Designing a nanobody against a ubiquitin-like protein from rays

The binder covers a patch of beta strands bearing leucines and a phenylalanine, along with a neighbouring polar loop and a tyrosine on a helix. This surface belongs to the ubiquitin-60S ribosomal protein L40-like protein of Batoidea, possibly just one domain of it. Nothing here was tested at the bench: all structures and effects on binding are computed.

Target: MGKTYQVFVNGLKGKTNTIDIGESEDDFKRMTVLSLKKKVVEKVLSEVGDTCDLRLLFSNEQLEDKKTLADYGIQDRSTILAVLGLVGGGMYSE

Starting nanobody: QVQLQESGGGLVQPGGSLRLSCAASGDAFSSLNFGWYRQAPGHQRELVAVKTSRGNELYTESVKGRFTISRDNARKMVYLQMNSLKPEDTAVYYCNAARRSGSGGGGGEDSYWGQGTQVTVSS

The predicted pose of the binder on its target:
């Protein structure tokens, strides 16, 4: 039985939110940014309507939906910044 | 290691302009992603703008169209040009440098903060 892999998300609801990813290191590394965004919306932004424009940043860099956590060097218990209301006003796609 | 020193803050009237500077010392300037953050009394520090080592920019909605982040790798400087300033922009502004993902910066984010420079917009 493996350990639980997590990331911490700052910038929403005035507190740090813990997001559980899974128990497999490979599954953690292969998780897409889009999947992470969906987990954040589900856990933290339960009242989010059609105006939700969530962006994630790590190391002052906006994370692209189709990239993986490994692509950005994000590891277990890394801290990610979440911001609403960014440029473009809508969802980005690659 | 990276050390950051901000300058250029001050008192300015609404509608005025200021240019903040962030002088960086240490290794690997060109591989760092920079950001400007600000903190008003009684509020959490918030993102203002970022400029990545690859040239991508991002601005918070309240400053879009008024502020411009730039960097000069040769001089190891980062700037924030602030135009059309409003009282709501009053805050301490901080420069932040962070290691670019995928360039050897592991899962523990290494980031560095300056001491801050005060910007006050008041008539």
């Amino acid at each position: 039985m493996g350990k639980t892999y997590q990331v911490f998300v700052n910038g929403l609801k005035g507190k740090t939110n813990t997001i559980d990813i899974g128990e497999s290191e490979d599954d953690f590394k292969r998780m897409t940014v889009l999947s992470l965004k969906k987990k954040v919306v589900e856990k933290v932004l339960s009242e989010v309507g059609d105006t939700c424009d969530l962006r994630l940043l790590f190391s002052n860099e906006q994370l692209e939906d189709k990239k993986t956590l490994a692509d950005y060097g994000i590891q277990d218990r890394s801290t990610i910044l979440a911001v609403l209301g960014l440029v473009g006003g809508g969802m980005y796609s690659e | 290691q990276v050390q950051l020193q901000e300058s250029g803050g001050g008192l300015v009237q609404p509608g005025g302009s200021l240019r903040l500077s962030c002088a960086a010392s240490g290794d690997a300037f060109s591989s760092l992603n920079f950001g400007w953050y600000r903190q008003a009394p009684g509020h959490q520090r918030e993102l203002v703008a970022v400029k990545t080592s690859r040239g991508n920019e991002l601005y918070t909605e309240s400053v879009k169209g008024r502020f411009t982040i730039s960097r000069d790798n040769a001089r190891k400087m980062v700037y924030l040009q602030m135009n059309s300033l409003k009282p709501e922009d009053t805050a301490v502004y901080y420069c932040n440098a962070a290691r670019r993902s995928g360039s050897g910066g592991g899962g523990g984010e290494d980031s560095y903060w300056g001491q801050g420079t005060q910007v006050t917009v008041s008539s």

Residues are numbered sequentially along each chain, not by an antibody scheme. Every swap is in the binder, and each variant is built on and compared with the incumbent, the best design so far. CDR1, CDR2 and CDR3 are the nanobody's variable loops.

1. What does Phe34Val/Asn56Ser/Ser101Tyr/Gly106Gln do? In CDR3, Ser101 hydrogen-bonds to the target's Glu61 and to the backbone of its Tyr72, and rests against that tyrosine. Phe34 grazes target Asn60, Gly106 grazes target Gly73 and Gln75, and Asn56 has no stable contact. Prediction: a large loss, with no reliable pose. A tyrosine may be unable to recreate the serine's short-range bonds, though any of the swaps could be responsible.

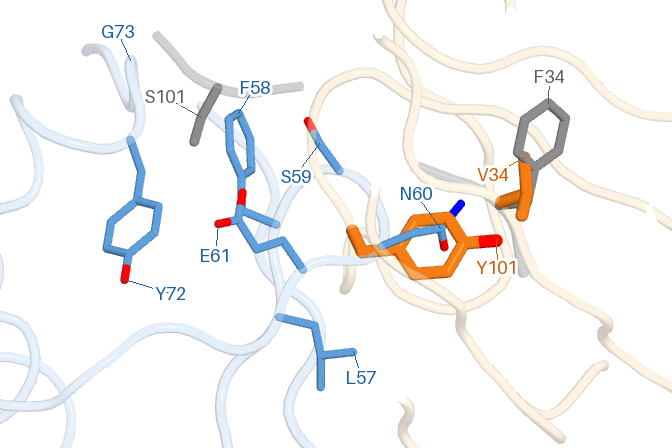
Ser101Tyr and Phe34Val overlaid on the earlier pose near target Asn60, Glu61 and Tyr72, with old side chains gray, new ones orange and target residues blue. Here and below, any dashes link polar atoms that lie close in one sampled model; the text counts only contacts that most of the models share.

2. How does Asn33Ala/Thr52Ser/Tyr59Asp fare? Asn33 in CDR1 hydrogen-bonds to the backbone of target Ser59, and lies against target Asn60, bonding to it through its own backbone. In CDR2, Thr52 leans on target Glu61 and Tyr59 brushes target Leu86 and Val87. Prediction: it ranks far lower, and its placement is uncertain. Alanine has no side-chain group to bond with, which plausibly loosens the hold on the target loop.

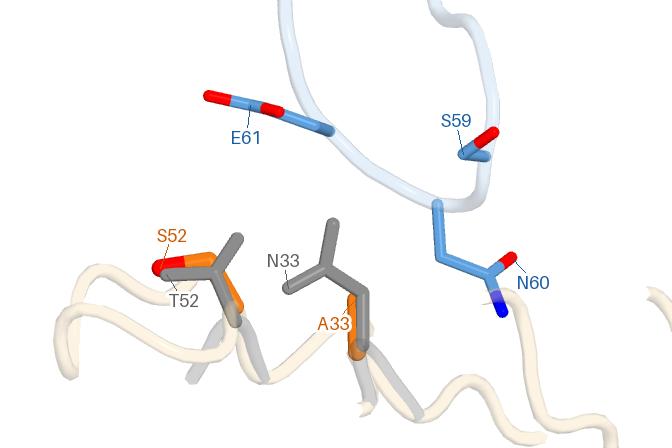
Asn33Ala and Thr52Ser overlaid on the earlier pose beside target Ser59, Asn60 and Glu61.

3. What about Thr52Arg/Arg100His/Glu109Ser? Thr52 sits against the target's Glu61, while Arg100 and Glu109 in CDR3 have no lasting partners. Prediction: a large loss, without a dependable pose. An arginine beside a glutamate suggests a salt bridge, but opposite charges help only if the geometry lets them meet. This spot may favor threonine's compact, branched shape.

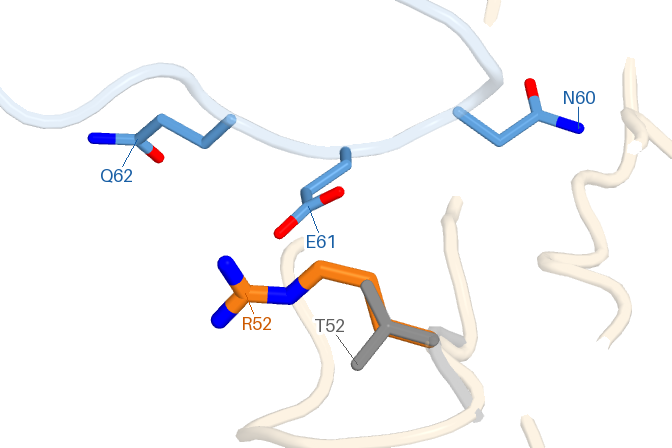
Thr52Arg overlaid on the earlier pose near target Asn60, Glu61 and Gln62.

4. Where does Asn33Pro/Leu58Ile/Tyr59Pro/Gly107Asp land? Asn33 holds the target's Ser59 and Asn60. Binder Leu58 rests on target Gln62 and Leu86, its neighbour Tyr59 skims target Leu86 and Val87, and Gly107 skims target Phe58, Gly73, Gln75 and Ser78. Prediction: far below the incumbent, with no trustworthy pose. Proline lacks both asparagine's amide and a backbone NH, and two new prolines could also distort the nanobody.

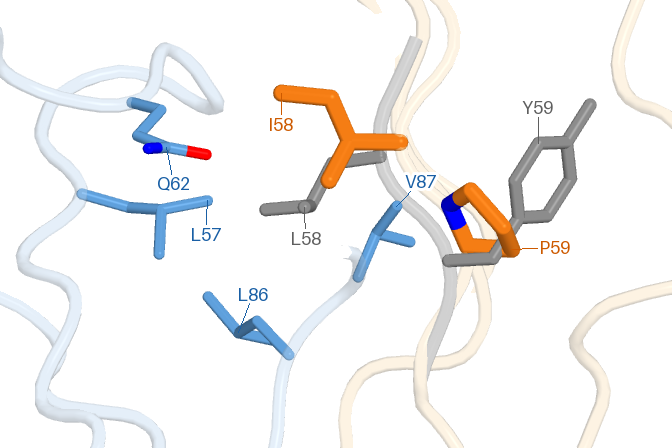
Leu58Ile and Tyr59Pro overlaid on the earlier pose near target Leu57, Gln62, Leu86 and Val87.

5. What follows from Val50Ile/Ala97Val/Gly106Asp? Val50 in CDR2 nestles against the target's Leu57 and Asn60. Ala97 only just reaches target Asn60, and Gly106 target Gly73 and Gln75. Prediction: the variant ranks lower, and its pose is uncertain. Both Ile50 and Val97 add bulk near that asparagine, so crowding is a possible cause.

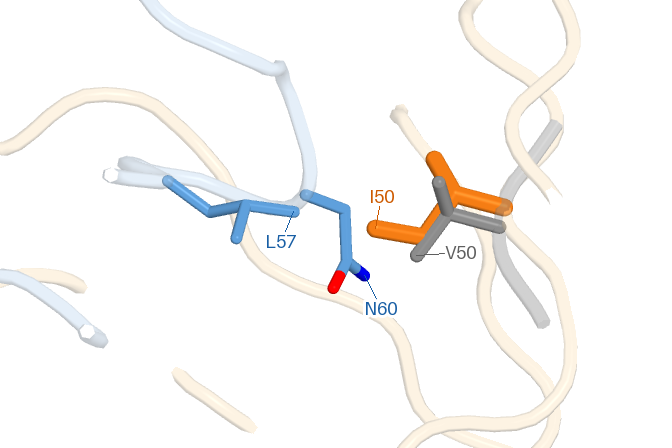
Val50Ile beside target Leu57 and Asn60.

6. What is the effect of Val50Gln/Asn96Tyr/Glu109Thr? Val50 touches target Leu57 and Asn60, Asn96 in CDR3 bonds to that same Asn60 through side chain and backbone, and Glu109 has no steady contact. Prediction: a large loss, and no convincing placement. Glutamine puts a longer, polar group against a leucine, while tyrosine replaces a small amide partner with a ring. Either could upset the fit around the target's Asn60.

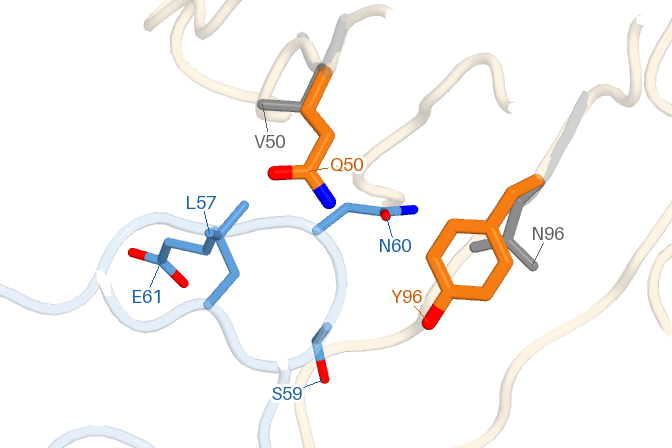
Val50Gln and Asn96Tyr overlaid on the earlier pose near target Leu57, Ser59 and Asn60.

7. How does Asn33Thr/Phe34Asn/Gly106Tyr compare? Asn33 bonds to target Ser59 and Asn60, Phe34 brushes that asparagine, and Gly106 brushes target Gly73 and Gln75. Prediction: it ranks much lower, with the pose unresolved. Threonine is polar but may lack the reach to replace Asn33. Phe34 probably faces the nanobody's core, where an asparagine could weaken the fold.

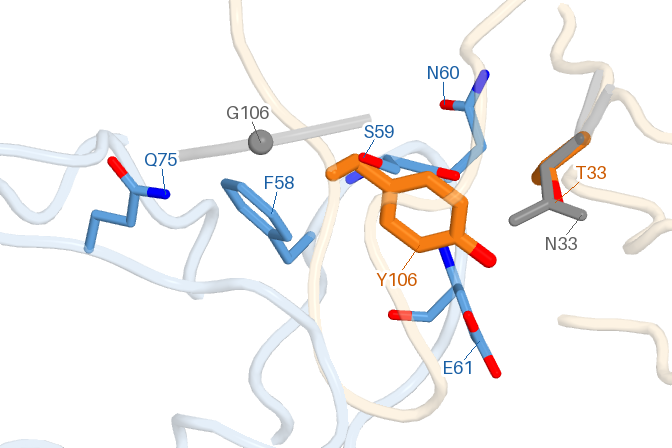
Gly106Tyr and Asn33Thr overlaid on the earlier pose near target Ser59, Asn60 and Gln75.

8. What happens with Ser101Tyr/Gly107Leu/Glu109Tyr, all in CDR3? Ser101 engages the target's Glu61 and Tyr72, Gly107 passes lightly over its Phe58, Gly73, Gln75 and Ser78, and Glu109 holds nothing steadily. Prediction: a clear loss, with no reliable pose. Both variants carrying Tyr101 rank lower, consistent with a site suited to a small polar residue, although neither isolates that swap.

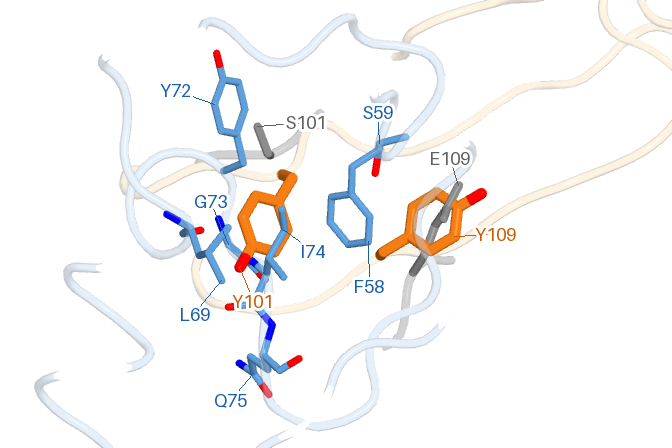
Ser101Tyr and Glu109Tyr overlaid on the earlier pose near target Phe58, Ser59 and Tyr72.

9. What comes of Leu32Tyr/Arg100Tyr/Asp110Glu? Leu32 is in CDR1 and the other two are in CDR3, and none keeps a stable contact with the target. Prediction: a clear gain, making this the incumbent and carrying all three swaps forward. Tyr100 hydrogen-bonds to target Glu61 and lies against target Tyr72, while Tyr32 and Glu110 remain unengaged. The pose shifts, and binder Glu109 now bonds to target Ser59. In exchange, binder Gln44 and Arg99 lose their bonds to target Gly14 and Ser59 respectively, and Ser101 stops resting on target Tyr72. Tyr100 is the likeliest contributor, offering a hydroxyl to an acid and a ring to a ring, but it is not tested alone.

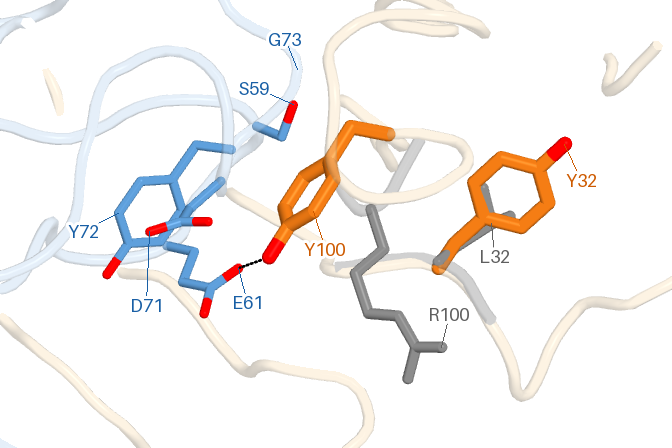
Arg100Tyr and Leu32Tyr, shown with target Ser59, Glu61 and Tyr72.

10. What does Asn33Leu/Asn56Gln/Gly104Gln bring? Asn33 still holds target Ser59 and Asn60, Asn56 has no regular partner, and Gly104 in CDR3 makes a backbone-to-backbone bond with target Ala70. Prediction: a large loss, with the placement in doubt. Leucine is close to asparagine in size but its side chain cannot hydrogen-bond, so shape alone may not suffice. Replacing Gly104 could also restrict the loop's backbone.

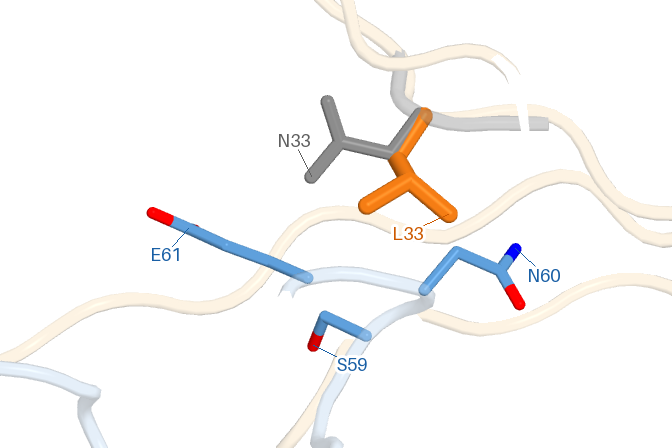
Asn33Leu overlaid on the earlier pose beside target Ser59, Asn60 and Glu61.

11. How does Asn33Ser/Val50Ile/Arg54His/Glu109Asp rank? Asn33 bonds to target Ser59 and Asn60, Val50 touches the latter, and Arg54 in CDR2 has no steady contact. Glu109 now lies against target Phe58 and Ser59, bonding to the serine's side chain and backbone. Prediction: far lower, without a dependable pose. These swaps look conservative, but Ser33 and Asp109 are both shorter than the residues they replace and may fall short of that serine.

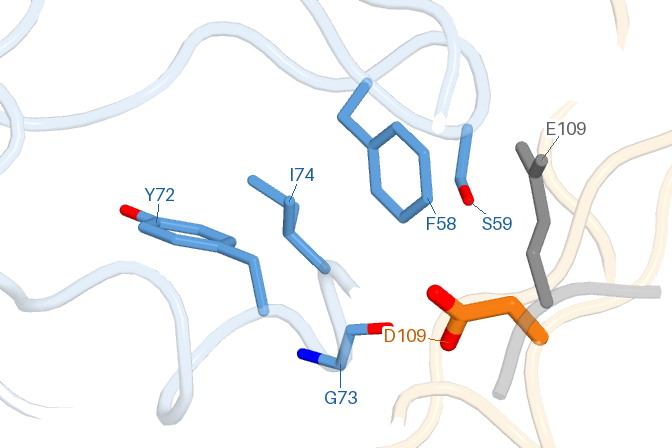
Glu109Asp overlaid on the earlier pose near target Phe58, Ser59 and Tyr72.

12. What about Arg54Ser/Ala98Val/Gly107Asn? Ala98 in CDR3 sits against the target's Ser59, Gly107 grazes its Gln75, and Arg54 is unengaged. Prediction: a large loss, leaving the pose uncertain. Valine may crowd a spot that alanine fills, though such sparse contacts do not fully explain so large a drop.

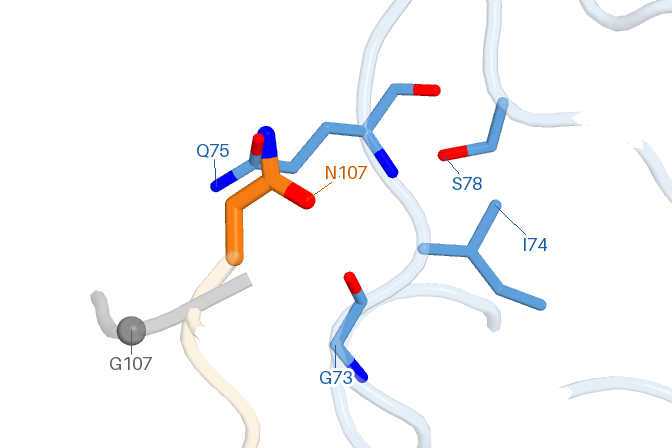
Gly107Asn overlaid on the earlier pose near target Gly73, Gln75 and Ser78.

13. Where does Gly35Leu/Thr52Lys/Asn56Asp/Gly105Ser fall? Gly35 in CDR1 and Thr52 both skim target Asn60, the backbone of Gly105 bonds to target Gln75, and Asn56 has no lasting contact. Prediction: it ranks far lower, with no convincing pose. Leucine adds a whole side chain near the target's Asn60, where room may be scarce. Lysine at 52, like arginine earlier, gives no sign of exploiting the nearby target Glu61.

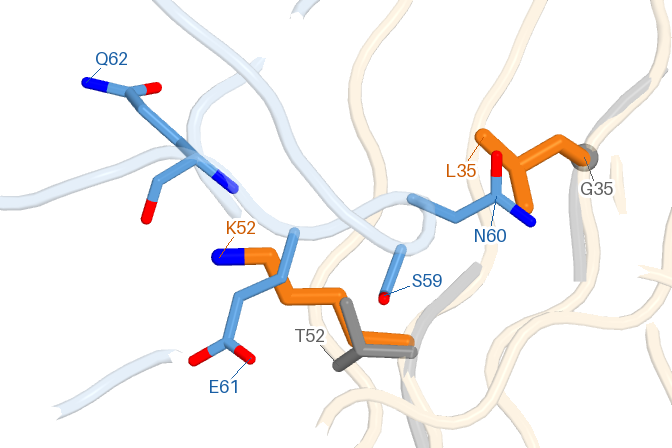
Thr52Lys and Gly35Leu overlaid on the earlier pose near target Ser59, Asn60 and Glu61.

14. What results from Asn33His/Tyr59Phe/Ser103Ile/Gly104Val? Asn33 bonds to target Ser59 and Asn60, and binder Tyr59 rests on target Tyr92. Ser103 brushes target Ala70 and Asp71, and Gly104 pairs its backbone with that alanine's. Prediction: a large loss, and no trustworthy placement. Histidine can hydrogen-bond, but its ring may not match the amide's geometry. Two adjacent branched residues could also stiffen CDR3 in an unsuitable shape.

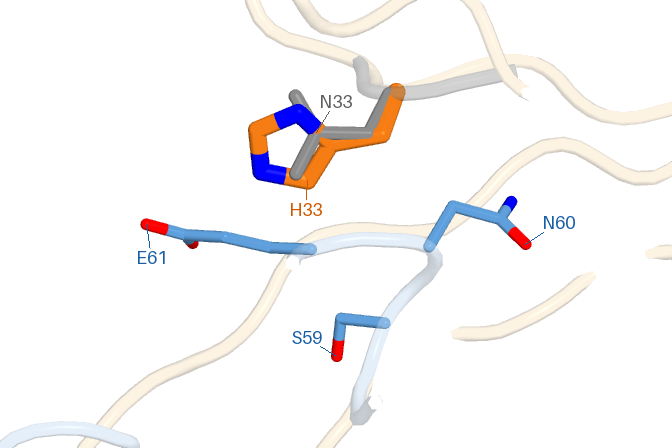
Asn33His overlaid on the earlier pose beside target Ser59, Asn60 and Glu61.

15. What does Ala28Ser/Gly106Phe/Gly107Pro/Ser111Arg do? Gly107 just reaches the target's Gln75, while Ala28 in CDR1 and Gly106 and Ser111 in CDR3 have no stable contacts. Prediction: a large gain, so this becomes the incumbent and all four swaps are kept. Pro107 settles against target Arg77 and Ser78, its backbone bonding to the serine, and Arg111 hydrogen-bonds to target Asn60. Ser28 and Phe106 find no steady partner. As the pose shifts, binder Asn96 loses its backbone bond to target Asn60, Glu109 no longer packs against target Ser59, and framework Lys64 comes near the like-charged target Arg55. Proline may brace the glycine-rich loop in a useful shape while arginine adds a hold, but their shares cannot be separated.

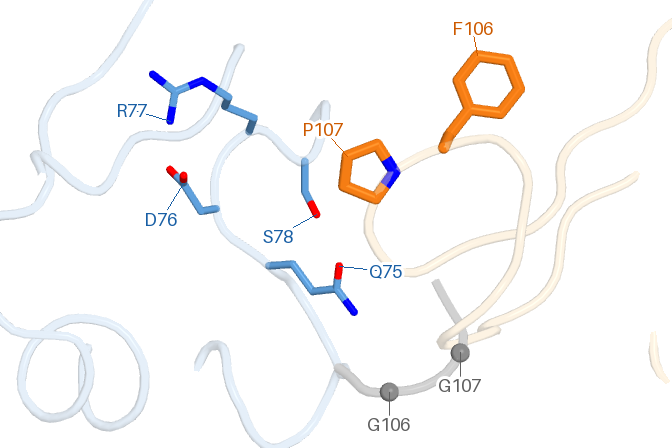
Gly107Pro and Gly106Phe near target Gln75, Arg77 and Ser78, with the earlier binder overlaid on this variant's pose.

16. How does Leu58Val/Arg99Tyr/Tyr100Gly/Pro107Leu fare? Binder Leu58 lies on target Arg55, Leu57 and Gln62, and Arg99 grazes target Ser59. Tyr100 spans target Phe58, Ser59, Glu61 and Tyr72, bonding to the glutamate, and Pro107 holds target Arg77 and Ser78. Prediction: it ranks far lower, with no reliable pose. Glycine removes Tyr100's broad contact, leucine gives up proline's rigidity, and valine shortens the reach at 58. All three plausibly contribute.

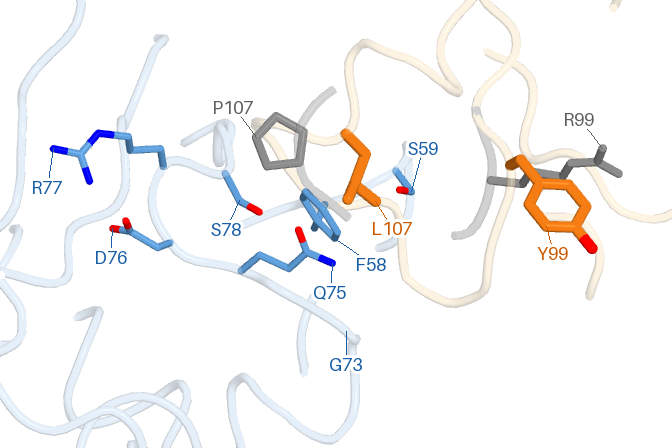
Pro107Leu and Arg99Tyr overlaid on the earlier pose near target Ser59, Arg77 and Ser78.

The best design overall is variant 15, carrying Ala28Ser/Leu32Tyr/Arg100Tyr/Gly106Phe/Gly107Pro/Asp110Glu/Ser111Arg. It ranks far above the start, and its interface is predicted with confidence.

Final nanobody: QVQLQESGGGLVQPGGSLRLSCAASGDSFSSYNFGWYRQAPGHQRELVAVKTSRGNELYTESVKGRFTISRDNARKMVYLQMNSLKPEDTAVYYCNAARYSGSGGFPGEERYWGQGTQVTVSS

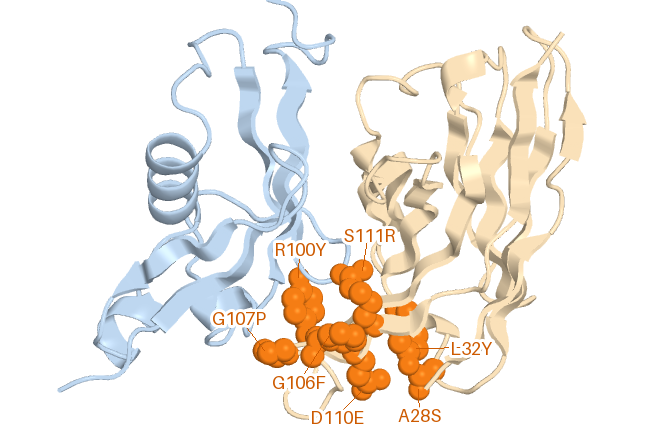
The final complex, with the target pale blue, the binder pale orange and side chains that differ from the start as orange spheres.

The predictions favor a binder that surrounds the target's Ser59, Asn60 and Glu61 loop with well-placed hydrogen-bonding groups. Binder Asn33, framework Tyr37, Asn96, Glu109 and Arg111 supply them, with compact Val50, Thr52 and Ala98 fitting alongside. They also favor a tyrosine at binder position 100, joining target Glu61 to the aromatic Phe58 and Tyr72, and a proline at 107 against target Arg77 and Ser78. Nonpolar binder Leu47 and Leu58 cover target Leu57, with Leu47 also reaching target Leu81. At the edge, binder Gln44 bonds to the backbone of target Gly14 and Lys15.

The predictions disfavor replacing binder Asn33, adding bulk at 35, 50, 96, 98 or 101, putting long basic side chains at 52, shortening Glu109 and stripping away Tyr100. Because swaps always came in groups, these are patterns rather than proven individual effects. Both predicted gains came from changing positions with little or no target contact while leaving the residues that hold the central loop in place.